# Mutating a minibinder against a dinitrogenase iron-molybdenum cofactor biosynthesis domain-containing protein

Target, from Symbiobacterium thermophilum: MFALKGVQPVRIAVTALQPGPDSSVARALDRAPYLVVYDTATGTWQALDNRPVRKVSGCPADAAAELLERHRVDVLLTGTYGPAAYRALQDRFIRVRDGAAGTVRHAVSRFLQPAKATRHHHFQ

Starting binder: PLSGIDYDDPDEAVRLFREAARDDPELREEVDEFARQVESNPRRGGSNAARYRRRVRQLARKIDAAQ

All structures and binding outcomes here are computed predictions, not measurements.

## Round 1: Arg51→Lys/Gln58→Val

Q: What do Arg51→Lys/Gln58→Val, both in the binder's third helix, do to the starting design?

A: Predicted affinity falls, and the model cannot place the binder reliably. In the parent sequence, Arg51 forms a salt bridge with target Glu69, while Gln58 hydrogen-bonds to target Asp74 and the Pro9 backbone. Valine's side chain cannot make such bonds, but either mutation could be responsible. Neither is kept.

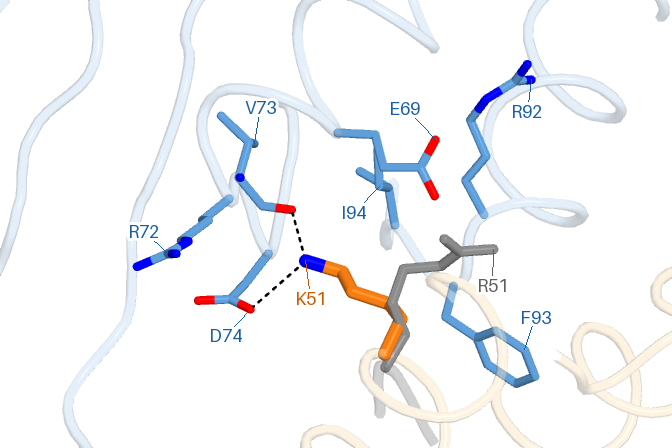
Arg51→Lys near target Glu69, Arg92 and Phe93, with the old side chain gray, the new one orange and target residues blue. These views use one predicted model apiece and draw its polar contacts as dashes; the discussion ignores those that don't recur across predictions.

## Round 2: Asn48→Ser

Q: How does Asn48→Ser, in a binder loop, fare?

A: Predicted affinity rises, and this becomes the parent sequence. Asparagine grazes target Asp91 and Phe93, and serine only Phe93. So small a difference does not explain the gain.

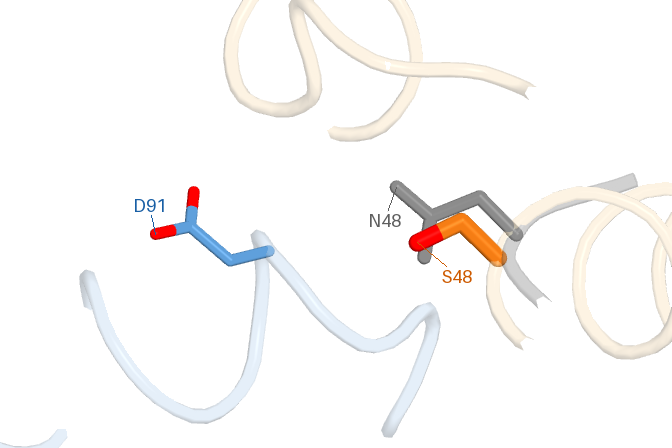
Asn48→Ser beside target Asp91.

## Round 3: Val56→Ala/Arg61→Glu

Q: What follows from Val56→Ala/Arg61→Glu in helix 3?

A: Predicted affinity holds about level, so the parent sequence stays. Position 56 has no lasting target contact either way. Glu61 hydrogen-bonds to target Gln8, which arginine only brushes. Possibly offsetting this, binder Glu30 loses its salt bridge to target Arg95, Arg51 its packing on target Phe93, and Gln58 its bond to target Asp74.

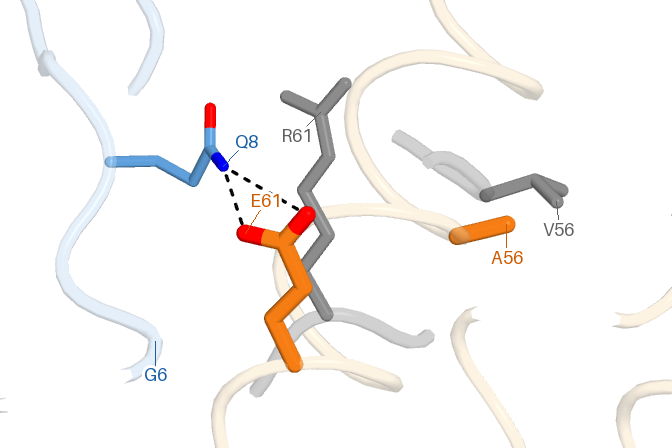
Val56→Ala/Arg61→Glu, with target Gly6 and Gln8.

## Round 4: Lys62→Ala

Q: Does Lys62→Ala, in helix 3, change anything?

A: Predicted affinity is essentially unchanged, and the mutation is set aside. Lysine skims target Gln8, and alanine skims Gln8 and Met1, suggesting that the long, charged side chain contributes little here.

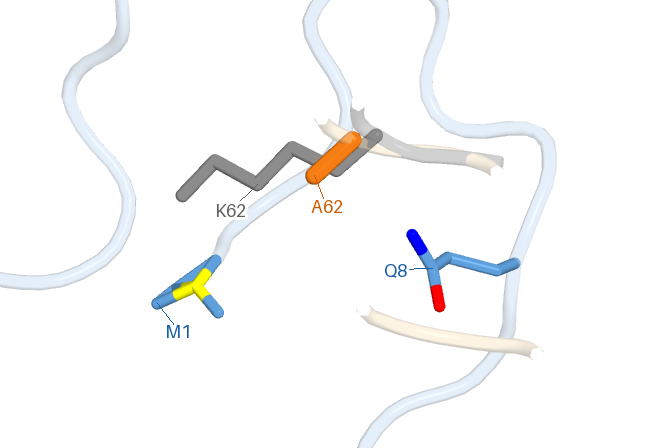
Lys62→Ala near target Met1 and Gln8.

## Round 5: Glu30→Leu/Gln37→Met

Q: What happens with Glu30→Leu/Gln37→Met in helix 2?

A: Predicted affinity drops sharply, with no dependable binding mode, and the pair is rejected. In the parent sequence, Glu30 pairs with target Arg95. Gln37 lies against target Phe93 and hydrogen-bonds to Gln90 and the Ile94 backbone. Hydrophobic replacements give up this polar chemistry, though their separate costs are unknown.

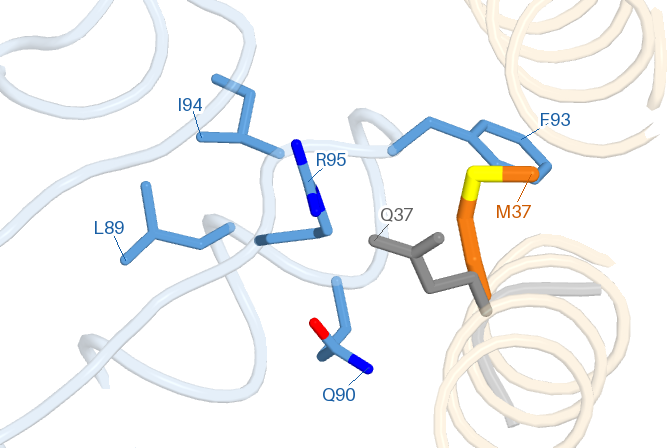
Gln37→Met, overlaid on the parent's pose, with target Gln90, Phe93 and Ile94.

## Round 6: Arg61→Ser

Q: How does Arg61→Ser in helix 3 compare?

A: It is about equal by the score and is not adopted. Serine trades a faint touch on target Gln8 for packing and a backbone hydrogen bond at Gly6. Binder Arg54 and Gln58 also gain bonds to the target's Pro9 backbone. As in round 3, new contacts at this edge bring no clear benefit.

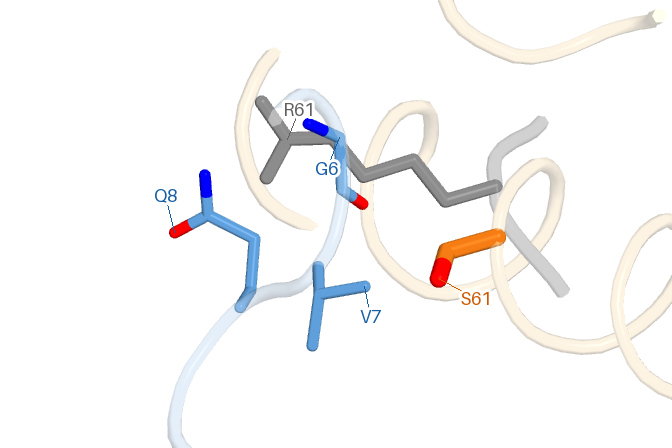
Arg61→Ser beside target Gly6, Val7 and Gln8.

## Round 7: Glu30→Lys

Q: What does reversing a helix 2 charge with Glu30→Lys do?

A: Predicted affinity decreases steeply, the binder's placement becomes uncertain, and Glu30 stays. Lysine brings positive charge toward glutamate's partner, target Arg95, on a strand that also carries Arg97. Since round 3 loses the salt bridge without net harm, repulsion may matter more than the missing bridge.

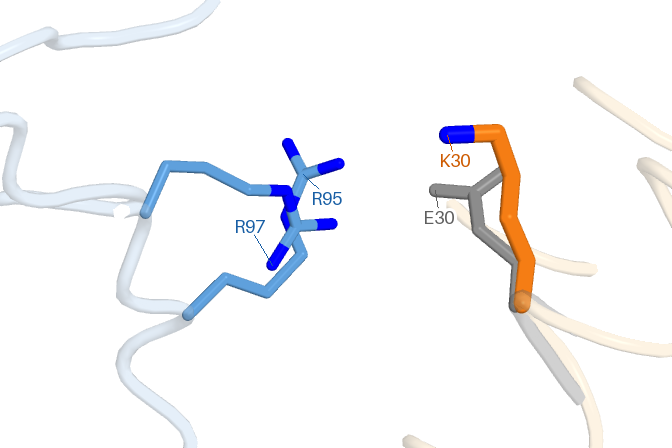
Glu30→Lys, overlaid on the parent's pose, with target Arg95 and Arg97.

## Round 8: Val38→Ile

Q: What is the effect of Val38→Ile in helix 2?

A: Predicted affinity is lower, so valine remains. Both residues rest on target Phe93. Binder Arg51 gains a salt bridge to target Glu69 but loses bonds to the Val73 and Arg92 backbones, and binder Ser40 comes away from target Gln90. The extra carbon may nudge the helices out of place.

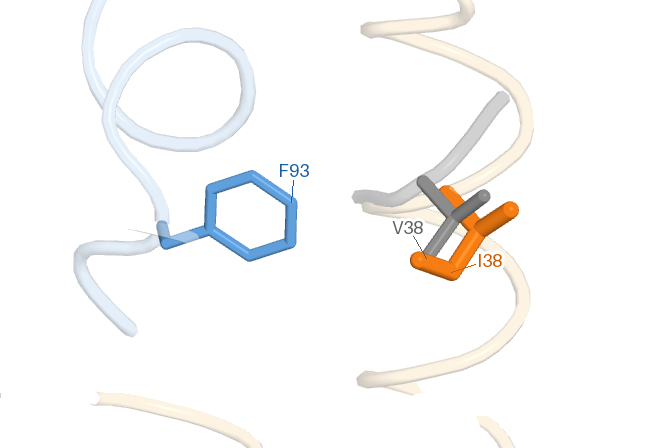
Val38→Ile against target Phe93.

## Round 9: Val38→Asp

Q: And Val38→Asp at the same position?

A: Predicted affinity is far lower, no reliable complex emerges, and the mutation is discarded. Replacing valine's greasy contact with target Phe93 by a carboxylate probably buries an unpaired charge. With round 8, this suggests the position needs to be both nonpolar and compact.

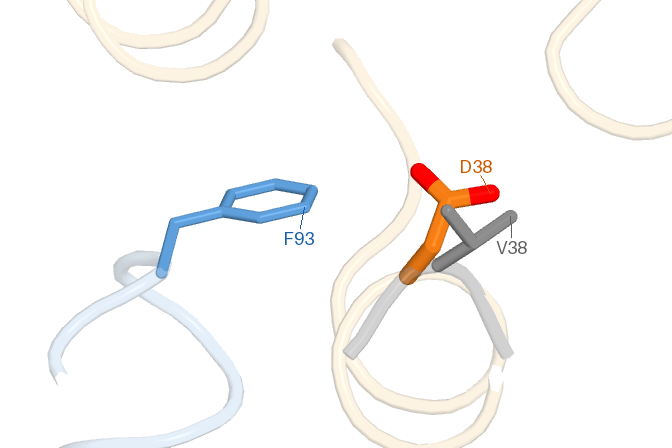
Val38→Asp, overlaid on the parent's pose, with target Phe93.

## Round 10: Arg51→Met/Lys62→Ala

Q: How do Arg51→Met/Lys62→Ala in helix 3 perform together?

A: Predicted affinity increases greatly, and both enter the parent sequence. Lys62→Ala alone is neutral in round 4, and Ala62 still only grazes the target, so Met51 is the likely cause.

Arg51 lies against target Glu69, Arg92 and Phe93 and bonds to the Val73 and Arg92 backbones, whereas methionine keeps just the Glu69 packing. Meanwhile, binder Ser48 gains a hydrogen bond to target Glu69, and binder Arg54 settles against target Asp74, near Arg72. A flexible, neutral chain may suit a site flanked by target arginines better than another positive charge.

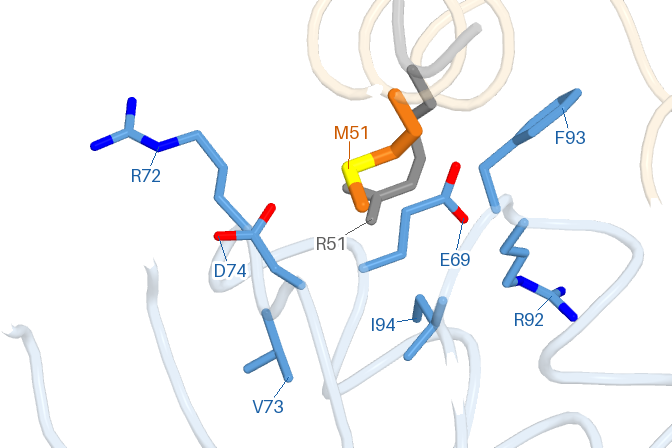
Arg51→Met among target Glu69, Arg72, Arg92 and Phe93.

## Round 11: Gln58→Asp

Q: What comes of Gln58→Asp in helix 3?

A: Predicted affinity decreases, and glutamine is retained. Gln58 contacts target Gln8 and hydrogen-bonds to Asp74. Aspartate loses these interactions and sets its negative charge near Asp74, probably turning attraction into repulsion.

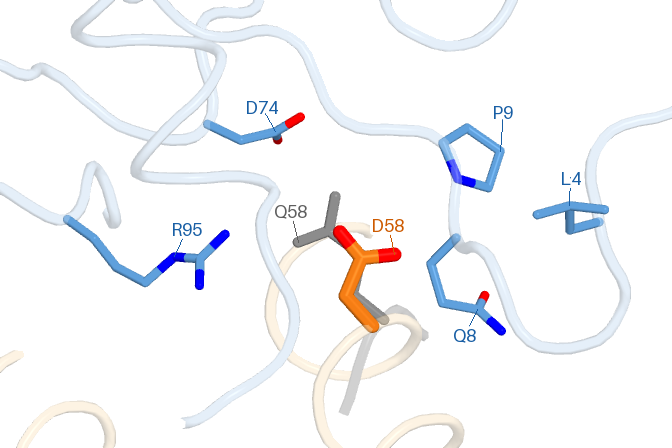
Gln58→Asp near target Gln8, Pro9 and Asp74.

## Round 12: Met51→Tyr/Arg55→Gln

Q: Where do Met51→Tyr/Arg55→Gln, both in helix 3, leave the design?

A: It is much inferior by the score, with no trustworthy pose, so neither is kept. In the parent sequence, Met51 rests on target Glu69, and Arg55 on target Arg95 despite their like charges. The rigid tyrosine may not fit, or the shorter glutamine may lose useful packing; this round cannot tell which.

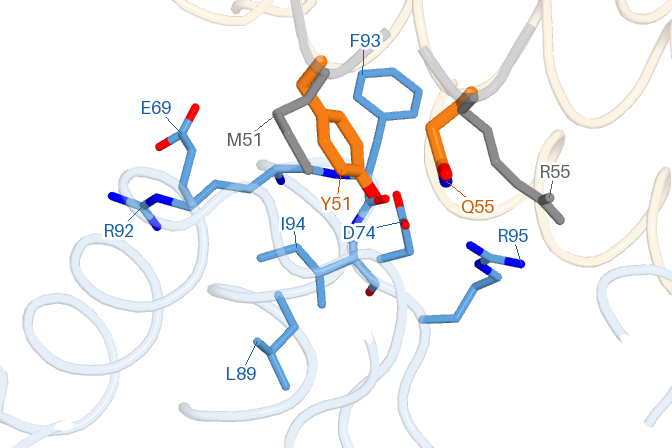
Met51→Tyr/Arg55→Gln, overlaid on the parent's pose, with target Glu69, Phe93 and Arg95.

## Round 13: Arg54→Tyr

Q: What does Arg54→Tyr do in helix 3?

A: Predicted affinity falls a long way, and Arg54 stays. Arginine forms a salt bridge with target Asp74, although target Arg72 is close. Tyrosine still touches Asp74 and bonds to the Pro9 backbone, but these contacts apparently cannot replace the charge pair.

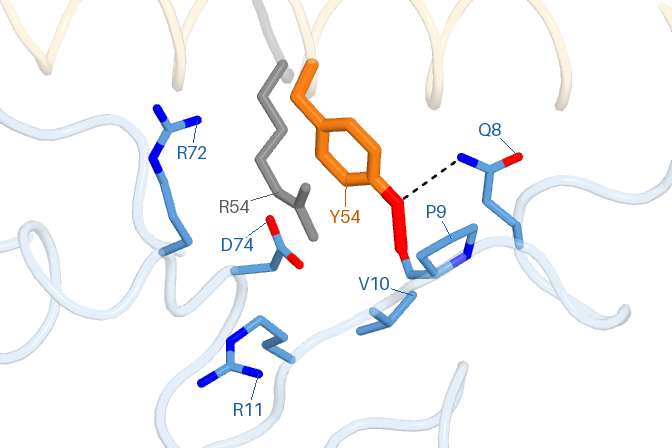
Arg54→Tyr with target Pro9, Arg72 and Asp74.

## Round 14: Glu33→Gln

Q: How does the design respond to Glu33→Gln in helix 2?

A: Predicted affinity is lower, so the parent sequence stands. Glutamine preserves the packing on target Arg95 but loses the salt bridge to Arg97. Binder Phe34 also leaves target Phe93, and gains elsewhere, such as binder Arg36 bonding to target Tyr86, do not compensate. With shape nearly unchanged, charge is the likely explanation.

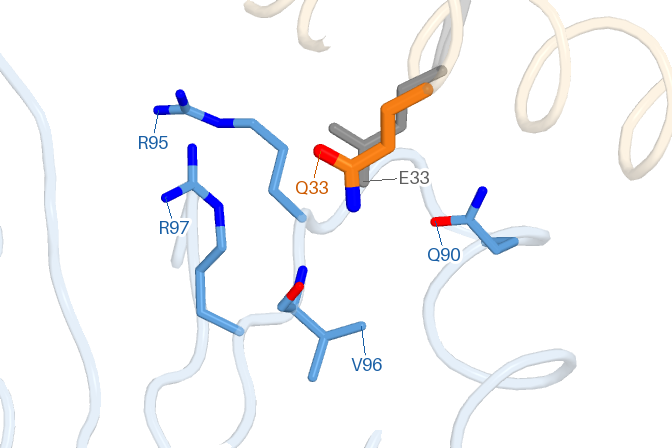
Glu33→Gln beside target Arg95 and Arg97.

## Round 15: Pro42→Arg

Q: What results from Pro42→Arg in helix 2?

A: Predicted affinity is much higher, making this the new parent sequence. Neither residue keeps contact with the target, so the effect is presumably indirect. Proline lacks the backbone NH that helices use for hydrogen bonding, and replacing it may let this stretch settle. Consistent with that, binder Asn41 now packs on target Phe93, and binder Arg44 on target Asp91, though close to the like-charged Arg92.

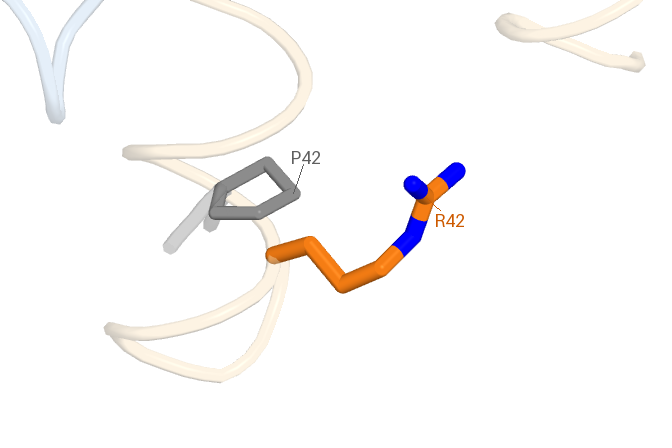
Pro42→Arg, with no target residue near enough to draw.

## Round 16: Ser40→His/Arg44→Tyr

Q: How do Ser40→His/Arg44→Tyr, in helix 2, compare with the parent sequence?

A: They are inferior by the score and are dropped. His40 reaches target Arg87 and still bonds to Asp91, but lacks serine's bond to the Asp91 backbone. Tyr44 loses arginine's contacts with target Asp91 and Arg92, and binder Asn41 shifts its backbone partner from target Asp91 to Gln90. Either mutation could loosen the hold on this target helix.

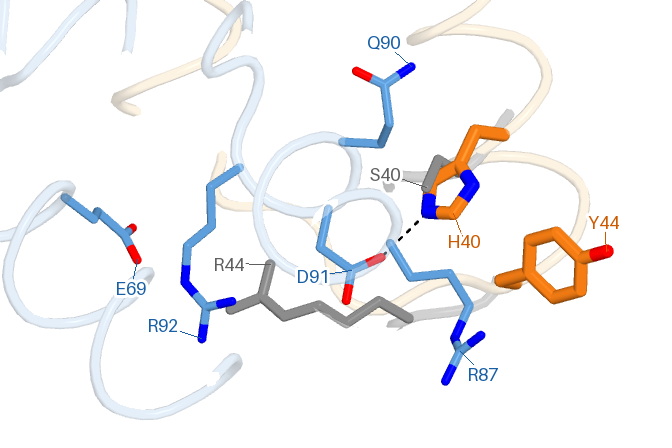
Ser40→His/Arg44→Tyr with target Arg87, Gln90, Asp91 and Arg92.

## Round 17: Glu33→Lys

Q: What does Glu33→Lys do in helix 2?

A: Predicted affinity decreases heavily, no convincing pose remains, and glutamate is kept. Lysine forfeits the bridge to target Arg97 and would face both it and Arg95 with a like charge. The ranking of negative over neutral over positive at this position supports an electrostatic explanation.

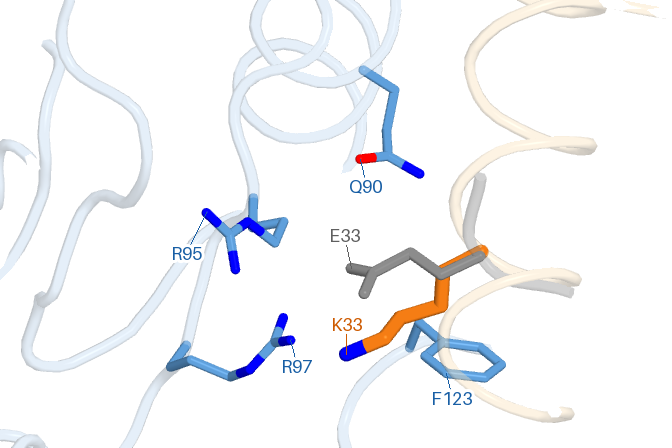
Glu33→Lys, overlaid on the parent's pose, with target Arg95 and Arg97.

## Round 18: Arg54→Tyr

Q: How does Arg54→Tyr in helix 3 fare now that the parent sequence carries Arg42?

A: Predicted affinity again falls sharply, this time without a reliable pose, and the mutation is rejected. Arg54 lies against target Arg72 and pairs with Asp74. The same result in two backgrounds suggests that this salt bridge matters.

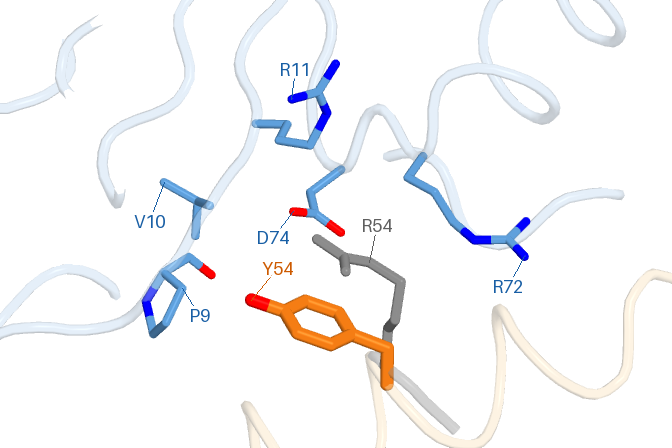
Arg54→Tyr, overlaid on the parent's pose, with target Arg72 and Asp74.

## The best design

The round 15 design carries Pro42→Arg/Asn48→Ser/Arg51→Met/Lys62→Ala. Its predicted affinity is far higher than the starting design's, and its interface is modelled with confidence.

Final sequence: PLSGIDYDDPDEAVRLFREAARDDPELREEVDEFARQVESNRRRGGSSAAMYRRRVRQLARAIDAAQ

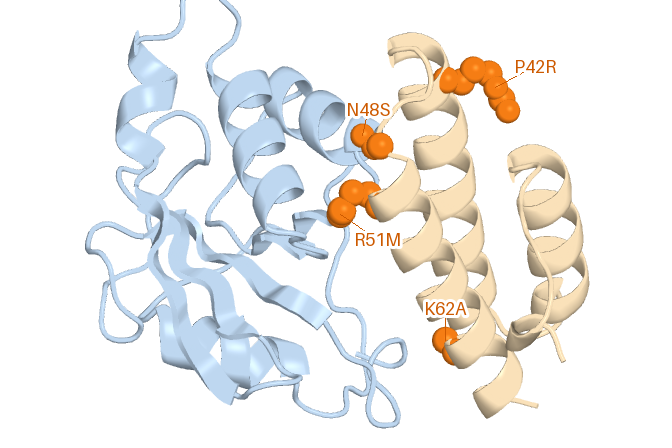
The final complex, with the target pale blue, the binder pale orange and side chains that differ from the start as orange spheres.

## What this target wants from a binder

The predictions favor enclosing target Phe93 with binder Phe34, Val38, Met51 and Tyr52, helped by Gln37 and Asn41. Position 38 does best with compact, nonpolar valine, and position 51 with flexible, neutral methionine.

Around this core, they favor matched charges: binder Glu33, and apparently Glu30, toward target Arg95 and Arg97, and binder Arg54 toward target Asp74. Neutral polar side chains supply hydrogen bonds, with binder Gln37, Ser40 and Asn41 along target Gln90 to Ile94, Ser48 at target Glu69, and Gln58 at target Asp74. Arginine is preferred to proline at binder position 42, while positions 56, 61 and 62 appear tolerant.

The predictions disfavor lysine at binder positions 30 and 33, aspartate at 38 and 58, extra bulk at 38, and tyrosine in place of Arg54.